# Editing a minibinder against a hydrogenase maturation protease

The target is a hydrogenase maturation protease from Actinomycetota.

Target sequence: MTVLVAGIGNVFLGDDAFGVEVVRRLAPADVPAGVEVADYGIRGIHLAYELLDGRYDTLVLVDAVPLGQRPGTLAVLDATGQVDVGAPGAVDAHAMSPDVVLAALRGLGGSVGRVLVVGCQPQVLAEGMGLSAPVRAAVERAVPLVLDVAREAAGPSSSTLAPSPGSQRRPVR

Starting binder: GDELREALKELAQSIVAGGQPNASLGIVIAGRAAGMTDEEVLDAVDTFMEFYVEEMHERLRRQ

Co-folded model of the target and the binder:
Amino acid sequence: MTVLVAGIGNVFLGDDAFGVEVVRRLAPADVPAGVEVADYGIRGIHLAYELLDGRYDTLVLVDAVPLGQRPGTLAVLDATGQVDVGAPGAVDAHAMSPDVVLAALRGLGGSVGRVLVVGCQPQVLAEGMGLSAPVRAAVERAVPLVLDVAREAAGPSSSTLAPSPGSQRRPVR
Amino acid sequence: GDELREALKELAQSIVAGGQPNASLGIVIAGRAAGMTDEEVLDAVDTFMEFYVEEMHERLRRQ
């Protein structure tokens, strides 16, 4: 099983940088075997083209997502075959989001067997660089969560890895 | 060529001014309809994004 972990989001829009910040903090030595990590930022179209080759069984998107929860809340969502990700409501169709990547991939005639989103509820999406305090704190918790999700998705070499409060999670390459 | 590059620059300036930061999917749709190859489409998206980044840095510098 081959997994791509992709950080997406616009670093010029406050907490929309969440996914980019998380993947930038993933140490290569911690990344499990069968997992690739990439910072796509606002290059969602490039990500869609990368997925066309069919090299990945699972896509893990790391992104700020409207969850209807308090800022900094993390969630893992299964977005396989979905167009909109996150809570119902006003969605900026022009923002870089999982929806843009998946729509582009589908429009190009491609698909990925499994799509997971590790999402964080943003507080501030206004123009400006830098994460709000609750989202910045969430990045620290998101790093081990992303590695755990990716390790599980990498398939038969996975051991049962229960989340824990310690920093016992480490990716394996 | 130069005509496409200028159009992409104007698009990026318009997006930054209007507060809609992402037009990349529109570029893909229009480029494919115009018969552009995948490489040409990605080059156009890259060009748009270069101008977008320049405009955003300038906009934030003024703040």
């Amino acid at each position: 099983m081959t997994v791509l972990v992709a950080g997406i989001g616009n670093v010029f829009l406050g907490d929309d940088a969440f996914g980019v910040e998380v993947v930038r903090r993933l140490a290569p030595a911690d990344v499990p075997a069968g997992v690739e990590v990439a910072d796509y930022g606002i290059r969602g179209i490039h990500l869609a083209y990368e997925l066309l080759d069919g090299r990945y069984d699972t896509l893990v998107l790391v992104d700020a997502v409207p969850l209807g929860q308090r800022p900094g809340t993390l969630a893992v969502l299964d977005a396989t075959g979905q167009v909109d990700v996150g809570a119902p409501g006003a969605v900026d169709a022009h923002a870089m989001s999982p929806d843009v990547v998946l729509a582009a991939l589908r429009g190009l005639g491609g698909s990925v067997g499994r799509v997971l989103v590790v999402g964080c509820q943003p507080q501030v999406l206004a123009e400006g660089m830098g994460l709000s305090a609750p989202v910045r704190a969430a990045v620290e918790r998101a790093v081990p969560l992303v590695l755990d999700v990716a390790r599980e998705a990498a398939g038969p070499s996975s051991s049962t890895l229960a989340p824990s409060p310690g920093s016992q999670r480490r990716p394996v390459r | 060529g130069d005509e496409l590059r200028e159009a992409l620059k104007e698009l990026a300036q318009s997006i930054v001014a209007g507060g809609q930061p992402n037009a990349s999917l529109g570029i893909v749709i229009a480029g494919r309809a115009a018969g552009m190859t995948d490489e040409e489409v990605l080059d156009a998206v890259d060009t748009f994004m270069e101008f977008y980044v320049e405009e955003m840095h300038e906009r934030l510098r003024r703040q």

All structures and outcomes here are model predictions, and none has been checked by experiment.

## Phenylalanine in place of Leu42, glutamate in place of Arg59

In the starting binder, Leu42 rests against target His46 and Tyr49, while Arg59 forms a salt bridge with target Glu127. Do these edits favour or disfavour complex formation?

They are predicted to disfavour it, so the starting design remains the running best. Phe42 keeps leucine's partners, but Glu59 brings negative charge close to Glu127, a likely source of repulsion. Binder Asp38 also loses its hydrogen bond to target Tyr49.

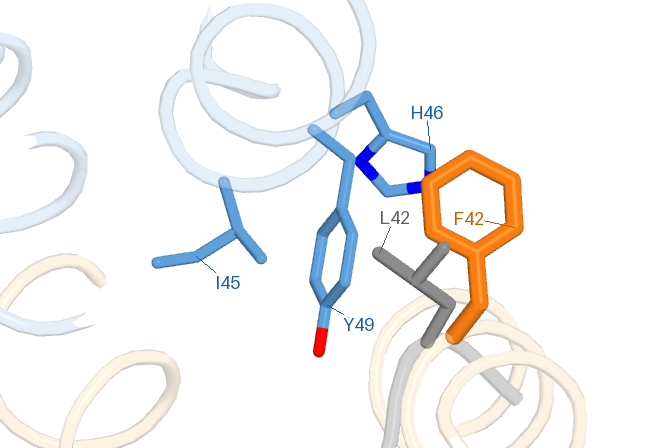
Phenylalanine in place of Leu42 beside target Ile45, His46 and Tyr49, with the old side chain gray, the new one orange and target residues blue. Only one of the repeated predictions is pictured each time, with dashes for its possible hydrogen bonds; only those that persist from model to model count as bonds in the text.

## Asparagine in place of Leu25, tryptophan in place of Leu42, leucine in place of Asp46

Binder Leu25 grazes target Ile45 and Ala104. Leu42 lies against target His46 and Tyr49, and Asp46 has a salt bridge to target Arg43 and a hydrogen bond to His46. Is the binder improved?

It appears not: predicted binding worsens sharply, and the mutant cannot be placed reliably. Leucine can make neither of aspartate's polar bonds and tryptophan may crowd its neighbours, but the blame cannot be divided.

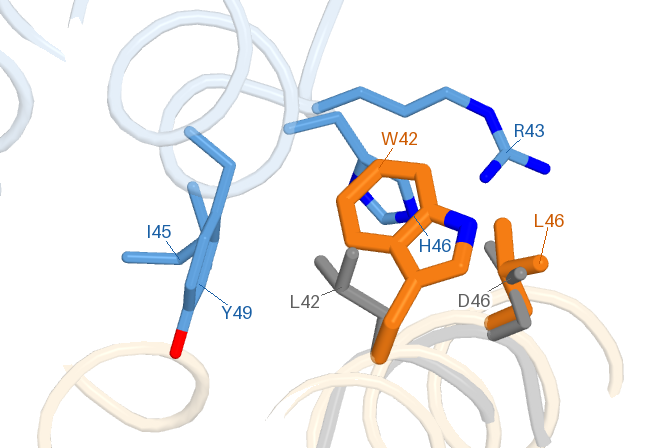
Tryptophan in place of Leu42 and leucine in place of Asp46, overlaid on the earlier pose by target Arg43, Ile45, His46 and Tyr49.

## Tryptophan in place of Leu42, leucine in place of Tyr52, asparagine in place of Gln63

Besides Leu42, this mutant alters binder Tyr52, which hydrogen-bonds to target Asn10 and touches Phe12 and Ile42, and terminal Gln63, which brushes target Glu127. Is binding impaired?

Yes, severely in the prediction, with no dependable binding arrangement. Leucine lacks the hydroxyl that reached Asn10, and tryptophan's bulk is again a suspect.

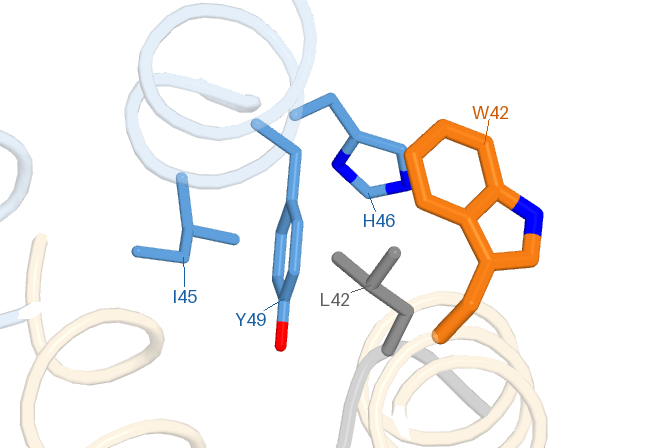
Tryptophan in place of Leu42, with target Ile45, His46 and Tyr49.

## Alanine in place of Ser24, isoleucine in place of Met49

Binder Ser24, in the second helix, just reaches target Ile45. Met49, in the third, lies against target Ile42 and Arg43. Is binding preserved, improved or reduced?

Predicted binding is improved, and both edits enter the running best. The new residues keep the same partners, so contacts alone do not explain the gain. Alanine may steady the helix, and isoleucine may cover the same surface with less flexibility to lose.

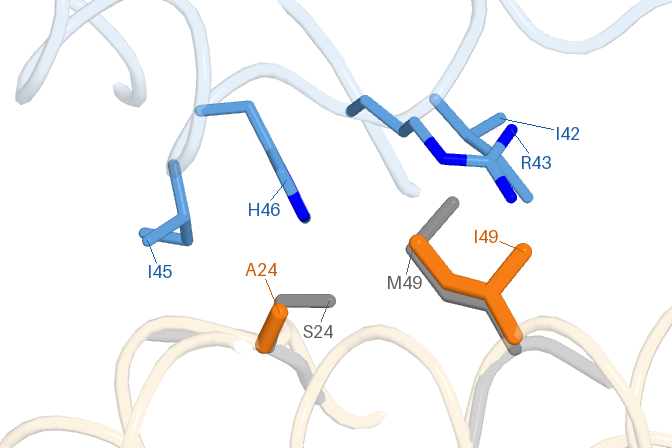
Isoleucine in place of Met49 and alanine in place of Ser24, near target Ile42, Arg43, Ile45 and His46.

## Phenylalanine in place of Leu25, lysine in place of Asp46, glutamate in place of Arg59

Binder Leu25 now sits against target Ala104. Asp46 and Arg59 pair with target Arg43 and Glu127, respectively. Is complex formation favoured or disfavoured?

It is strongly disfavoured in the model, which finds no trustworthy pose. Both charge reversals would turn attraction into repulsion, a plausible cause.

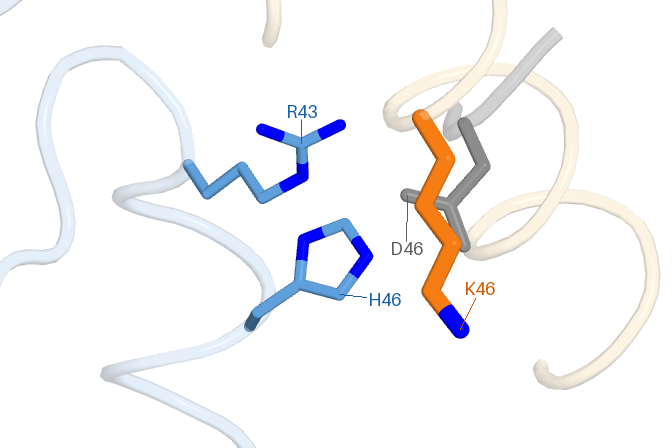
Lysine in place of Asp46, overlaid on the earlier pose beside target Arg43 and His46.

## Glutamine in place of Arg32, threonine in place of Asp46

Binder Arg32 leans on target Leu108, and Asp46 bonds with target Arg43 and His46. Do these edits improve the binder?

Apparently not: predicted binding is far worse and the placement is uncertain. Threonine is polar but uncharged, which suggests that polarity alone is insufficient opposite Arg43, although Gln32 may contribute.

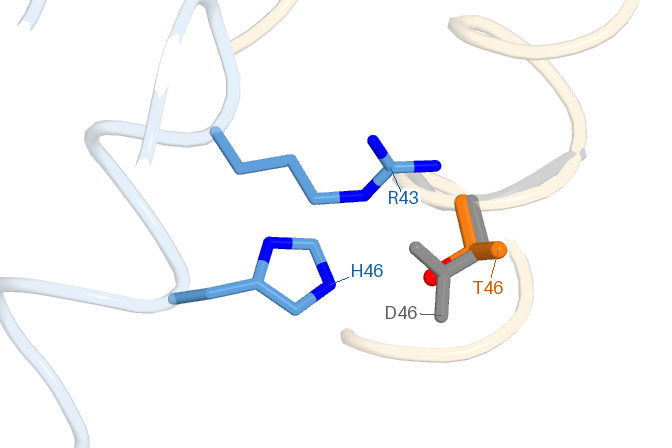
Threonine in place of Asp46, set on the earlier pose with target Arg43 and His46.

## Serine in place of Ala24, glutamate in place of Asp46

Binder Ala24 skims target Ile45, while Asp46 engages target Arg43 and His46. Is binding impaired?

No, it is predicted to be preserved, and the running best stands. Glu46 retains the salt bridge and hydrogen bond, so charge seems to matter more than length. Ser24 still only skims Ile45, and its harmless return hints that isoleucine supplied the earlier gain.

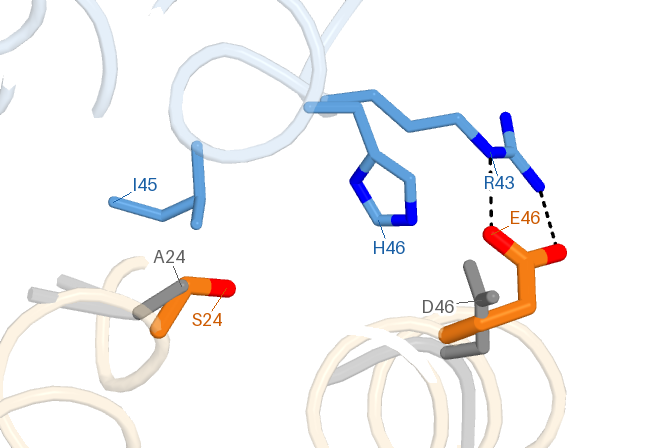
Glutamate in place of Asp46 and serine in place of Ala24, with target Arg43, Ile45 and His46.

## Methionine in place of Ile49, proline in place of Met56, alanine in place of Leu60

Along the binder's third helix, Ile49 meets target Ile42 and Arg43, Met56 meets Phe12 and Glu127, and Leu60 meets Gly128 and Met129. Is binding preserved, improved or reduced?

It is greatly reduced in the prediction, with no settled pose. The starting design accommodated Met49, so likelier causes are proline disrupting the helix and alanine removing hydrophobic surface.

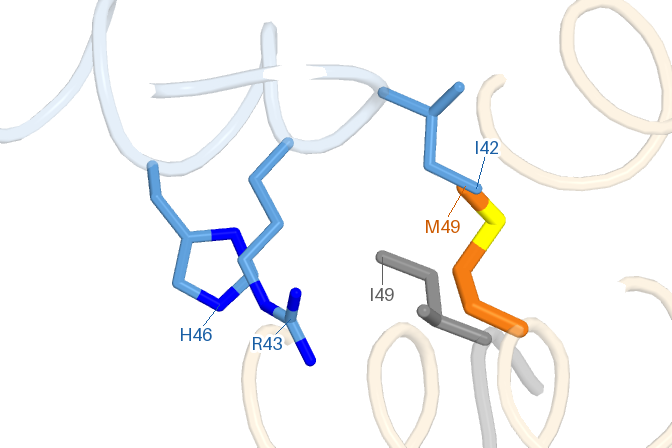
Methionine in place of Ile49, overlaid on the earlier pose near target Ile42, Arg43 and His46.

## Isoleucine in place of Ala24, phenylalanine in place of Ile49

Binder Ala24 hardly reaches target Ile45, and Ile49 rests on target Ile42 and Arg43. Do the larger side chains favour or disfavour complex formation?

The model disfavours it. Ile24 contacts Ile45 more fully and Phe49 keeps its partners, but binder Leu25 leaves target Ala104. The added bulk may nudge the second helix out of place.

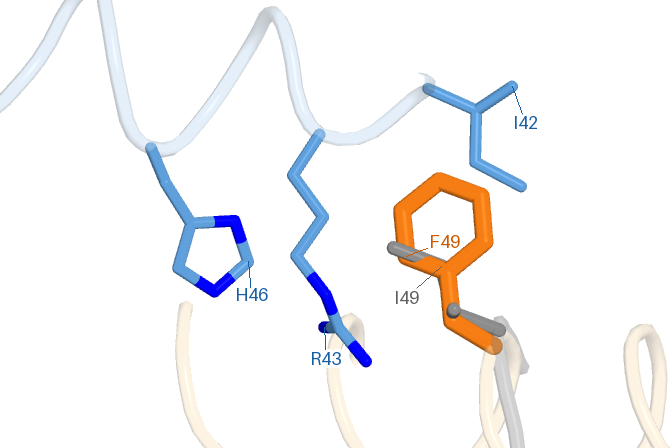
Phenylalanine in place of Ile49, beside target Ile42, Arg43 and His46.

## Phenylalanine in place of Leu25, valine in place of Ile49

Binder Leu25 touches target Ala104, and Ile49 touches target Ile42 and Arg43. Is the binder improved?

It appears not, as predicted binding hardly changes. Phe25 reaches target Ile45, Met96 and Val100 instead, and Val49 keeps isoleucine's partners. Both nonpolar replacements seem to fit, further implicating the charge reversals in the earlier Phe25 mutant.

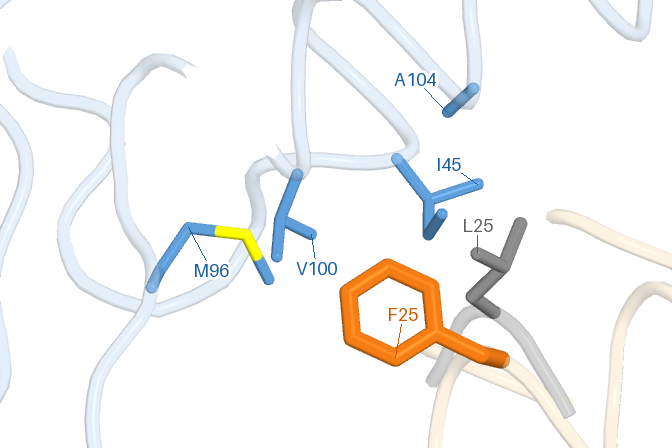
Phenylalanine in place of Leu25, among target Ile45, Met96, Val100 and Ala104.

## Phenylalanine in place of Gln20, asparagine in place of Ile49

Binder Gln20 has no stable target partner, whereas Ile49 lies against target Ile42 and Arg43. Is binding impaired?

No, the model has it preserved. Phe20 finds target Ile42 and Met96. Asn49 keeps only Ile42, and binder Asp46 loses its salt bridge. The new aromatic contacts may offset those losses.

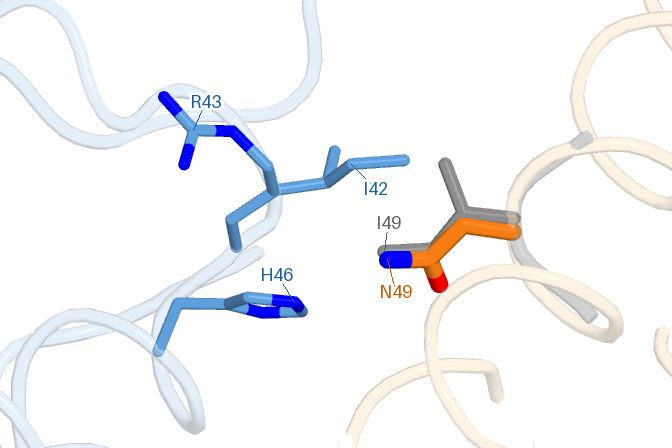
Asparagine in place of Ile49, with target Ile42, Arg43 and His46.

## Glutamate in place of Arg32, phenylalanine in place of Leu42, leucine in place of Val45

Binder Arg32 contacts target Leu108. Leu42 and Val45 both lie against target Ile45 and His46, with Leu42 also reaching Tyr49. Is binding preserved, improved or reduced?

Predicted binding is reduced. Leu45 keeps its partners, but Glu32 has no lasting contact and Phe42 retains only Tyr49. As in the other Phe42 mutant, binder Asp38 loses its hydrogen bond to Tyr49, suggesting that a ring fits poorly here.

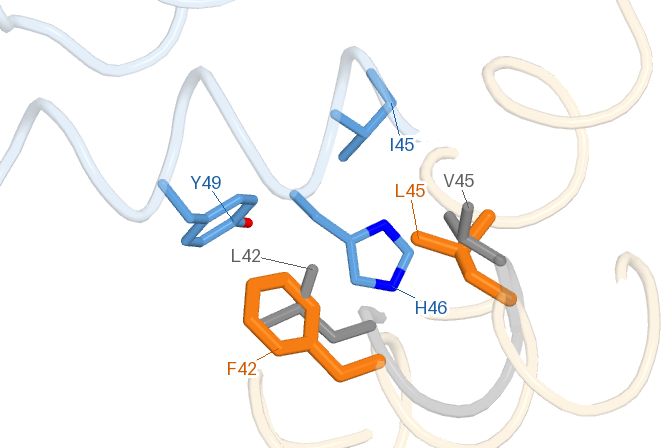
Phenylalanine in place of Leu42 and leucine in place of Val45, against target Ile45, His46 and Tyr49.

## Valine in place of Ala24, phenylalanine in place of Arg59

Binder Ala24 brushes target Ile45, and Arg59 makes its salt bridge with target Glu127. Is complex formation favoured or disfavoured?

Neither; it is predicted to be about the same. Val24 still only brushes Ile45, and Phe59 lies against Glu127 without a charge pair. That salt bridge seems dispensable, though a new hydrogen bond from binder Arg32 to target Tyr49 may compensate.

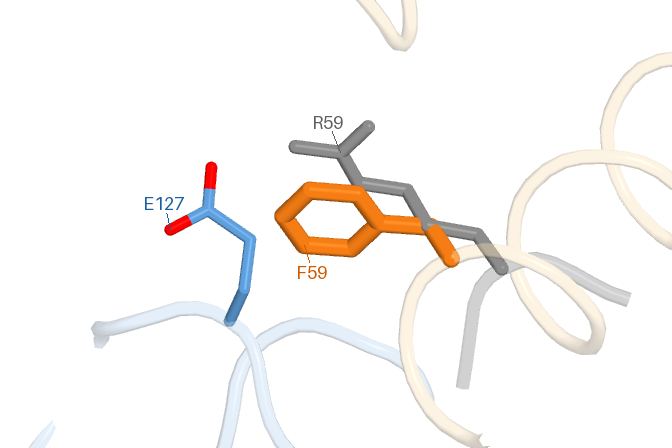
Phenylalanine in place of Arg59, next to target Glu127.

## Alanine in place of Val45, tyrosine in place of Met56, serine in place of Leu60

Binder Val45 contacts target Ile45 and His46, Met56 contacts Phe12 and Glu127, and Leu60 contacts Gly128 and Met129. Do these edits improve the binder?

It appears not: predicted binding falls steeply and the binder shifts on the target. Tyr56 keeps its partners, but Ala45 loses His46 and Ser60 has no stable contact. Shrinking these hydrophobic side chains probably loosens the third helix's hold.

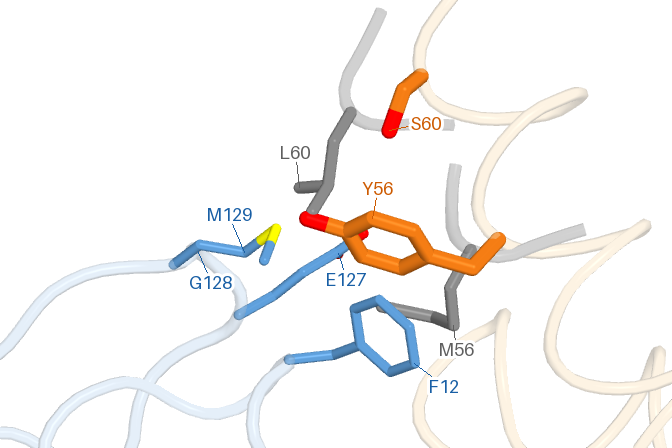
Tyrosine in place of Met56 and serine in place of Leu60, by target Phe12, Glu127, Gly128 and Met129.

## Isoleucine in place of Val28, tyrosine in place of Arg59, methionine in place of Leu60

Binder Val28 rests on target Ile45, Arg59 pairs with Glu127, and Leu60 touches Gly128 and Met129. Is binding impaired?

Yes, according to the prediction. Ile28 keeps its contact, Tyr59 touches Glu127 without a salt bridge, and Met60 trades Met129 for Glu127. Since phenylalanine was tolerated at binder position 59, the lost bridge is unlikely to be the whole explanation.

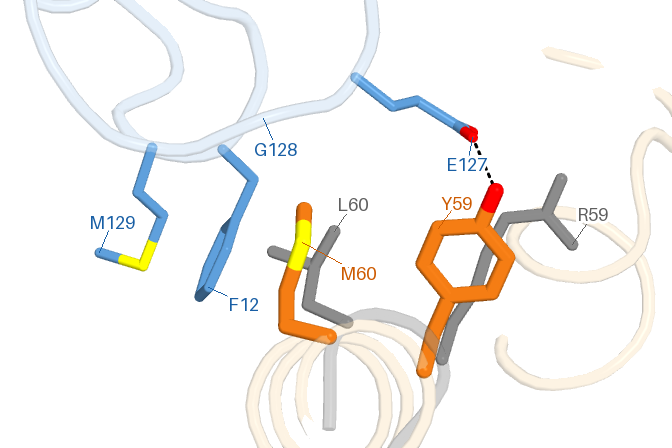
Methionine in place of Leu60 and tyrosine in place of Arg59, near target Phe12, Glu127, Gly128 and Met129.

## Proline in place of Asp38, isoleucine in place of Val41

Binder Asp38, early in the third helix, hydrogen-bonds to target Tyr49, which Val41 touches lightly. Is binding preserved, improved or reduced?

It is preserved in the model. Pro38 lies against Tyr49 without the hydrogen bond, and Ile41 stays marginal. The bond appears optional, and proline is often tolerated at the start of a helix.

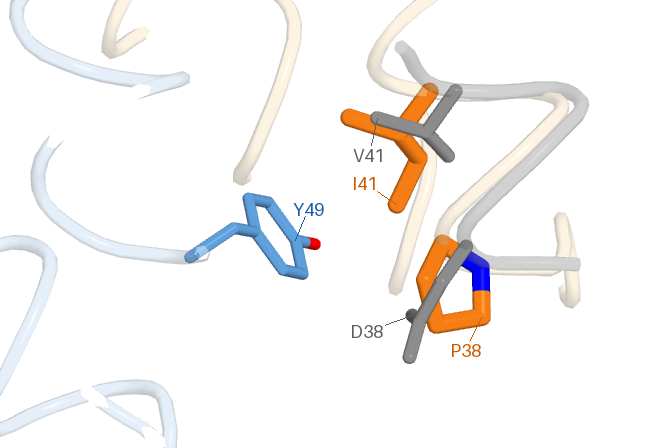
Proline in place of Asp38 and isoleucine in place of Val41, beside target Tyr49.

## Alanine in place of Pro21, tyrosine in place of Asn22, alanine in place of Gly26

In the binder's second helix, Pro21 grazes target Ala93 and His94, while Asn22 and Gly26 have no regular target partners. Is complex formation favoured or disfavoured?

It is strongly favoured in the prediction, and all three edits join the running best. Ala21 meets target Val100, Tyr22 meets Pro88 and Val100, and Ala26 still lacks a partner. Binder Gln20 now hydrogen-bonds to the backbone of target Ile42, and Ala17 reaches Glu127, though some third-helix contacts lapse. Replacing proline and glycine with alanine may stabilise the second helix and help it seat.

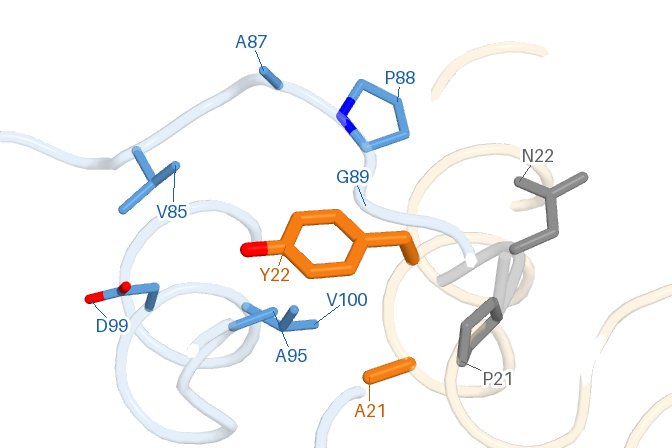
Tyrosine in place of Asn22 and alanine in place of Pro21, with the old binder overlaid on the new pose near target Pro88, Ala95, Asp99 and Val100.

## Phenylalanine in place of Val16, serine in place of Ala21

Binder Val16 sits in a loop without steady target contact, and Ala21 touches target Val100. Is the binder improved?

Seemingly not, since predicted binding stays level. Phe16 finds no partner and Ser21 still touches Val100, so either small residue appears to serve at binder position 21.

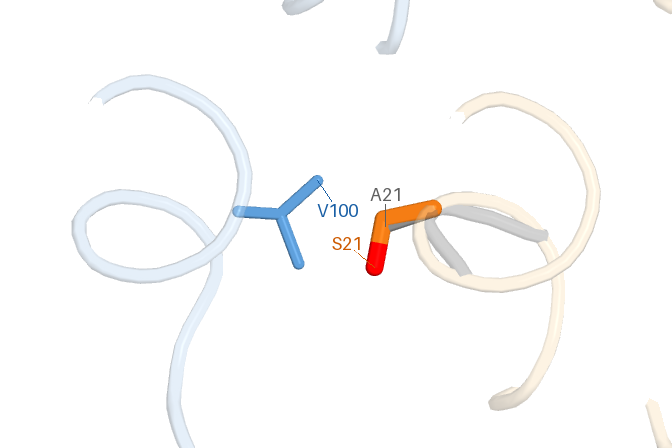
Serine in place of Ala21, beside target Val100.

## Alanine in place of Tyr22, serine in place of Ala24

Binder Tyr22 lies against target Pro88 and Val100, and Ala24 skims target Ile45. Is binding impaired?

No, it is predicted to be preserved, and the running best is kept. Ala22 loses the ring's contacts, while Ser24 stays marginal. The earlier large gain therefore probably owes more to the helix's shape or stability than to tyrosine's contacts.

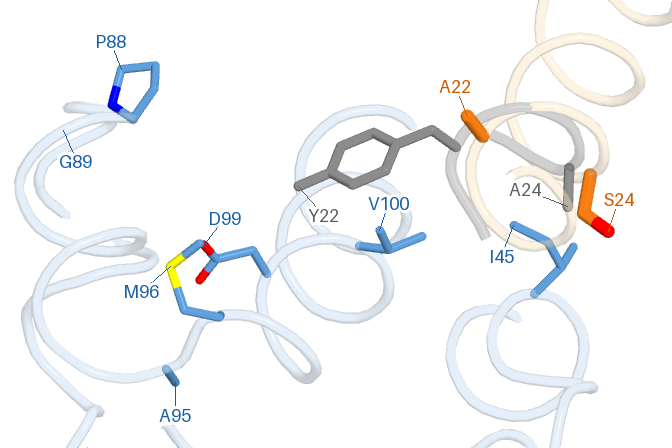
Alanine in place of Tyr22 and serine in place of Ala24, with target residues including Ile45, Pro88 and Val100.

## The overall best design

The best design carries Ala21, Tyr22, Ala24, Ala26 and Ile49. It is predicted to bind far better than the start, with a confidently modelled interface.

Final binder: GDELREALKELAQSIVAGGQAYAALAIVIAGRAAGMTDEEVLDAVDTFIEFYVEEMHERLRRQ

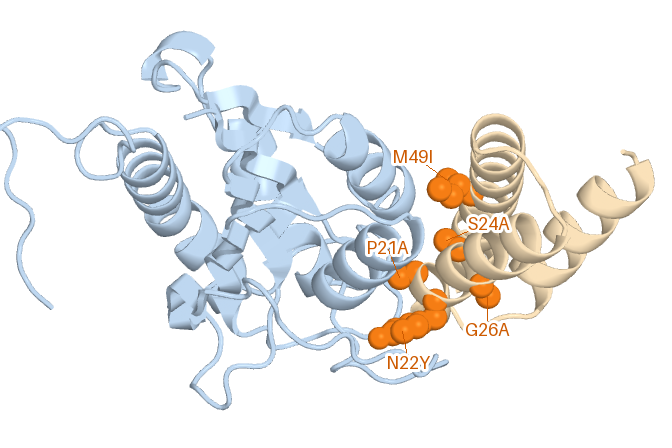
The final complex, with the target pale blue, the binder pale orange and side chains that differ from the start as orange spheres.

## What this target wants from a binder

The predictions favour an acidic residue at binder position 46, facing target Arg43 and His46, flanked by aliphatic side chains: Leu42 and Val45 at the target's Ile45, His46 and Tyr49 patch, and isoleucine or valine at 49 against target Ile42. Further along, they favour keeping binder Tyr52 bonded to target Asn10, with Val53, Met56, His57 and Leu60 around target Phe12 and Leu60 also reaching Met129.

In the second helix, they favour a small residue at 21 against target Val100, alanine at 26, and nonpolar side chains at 25 and 28 facing target Ala104 and Ile45. Tyr22's ring, Asp38's hydrogen bond and Arg59's salt bridge each appear replaceable.

The predictions argue against a non-acidic residue at binder position 46, aromatic rings at 42, negative charge at 59, proline at 56 and small side chains at 45 or 60. Each of these was tried alongside other edits, so the warnings are inferences, best supported where they recur, as at 42 and 46.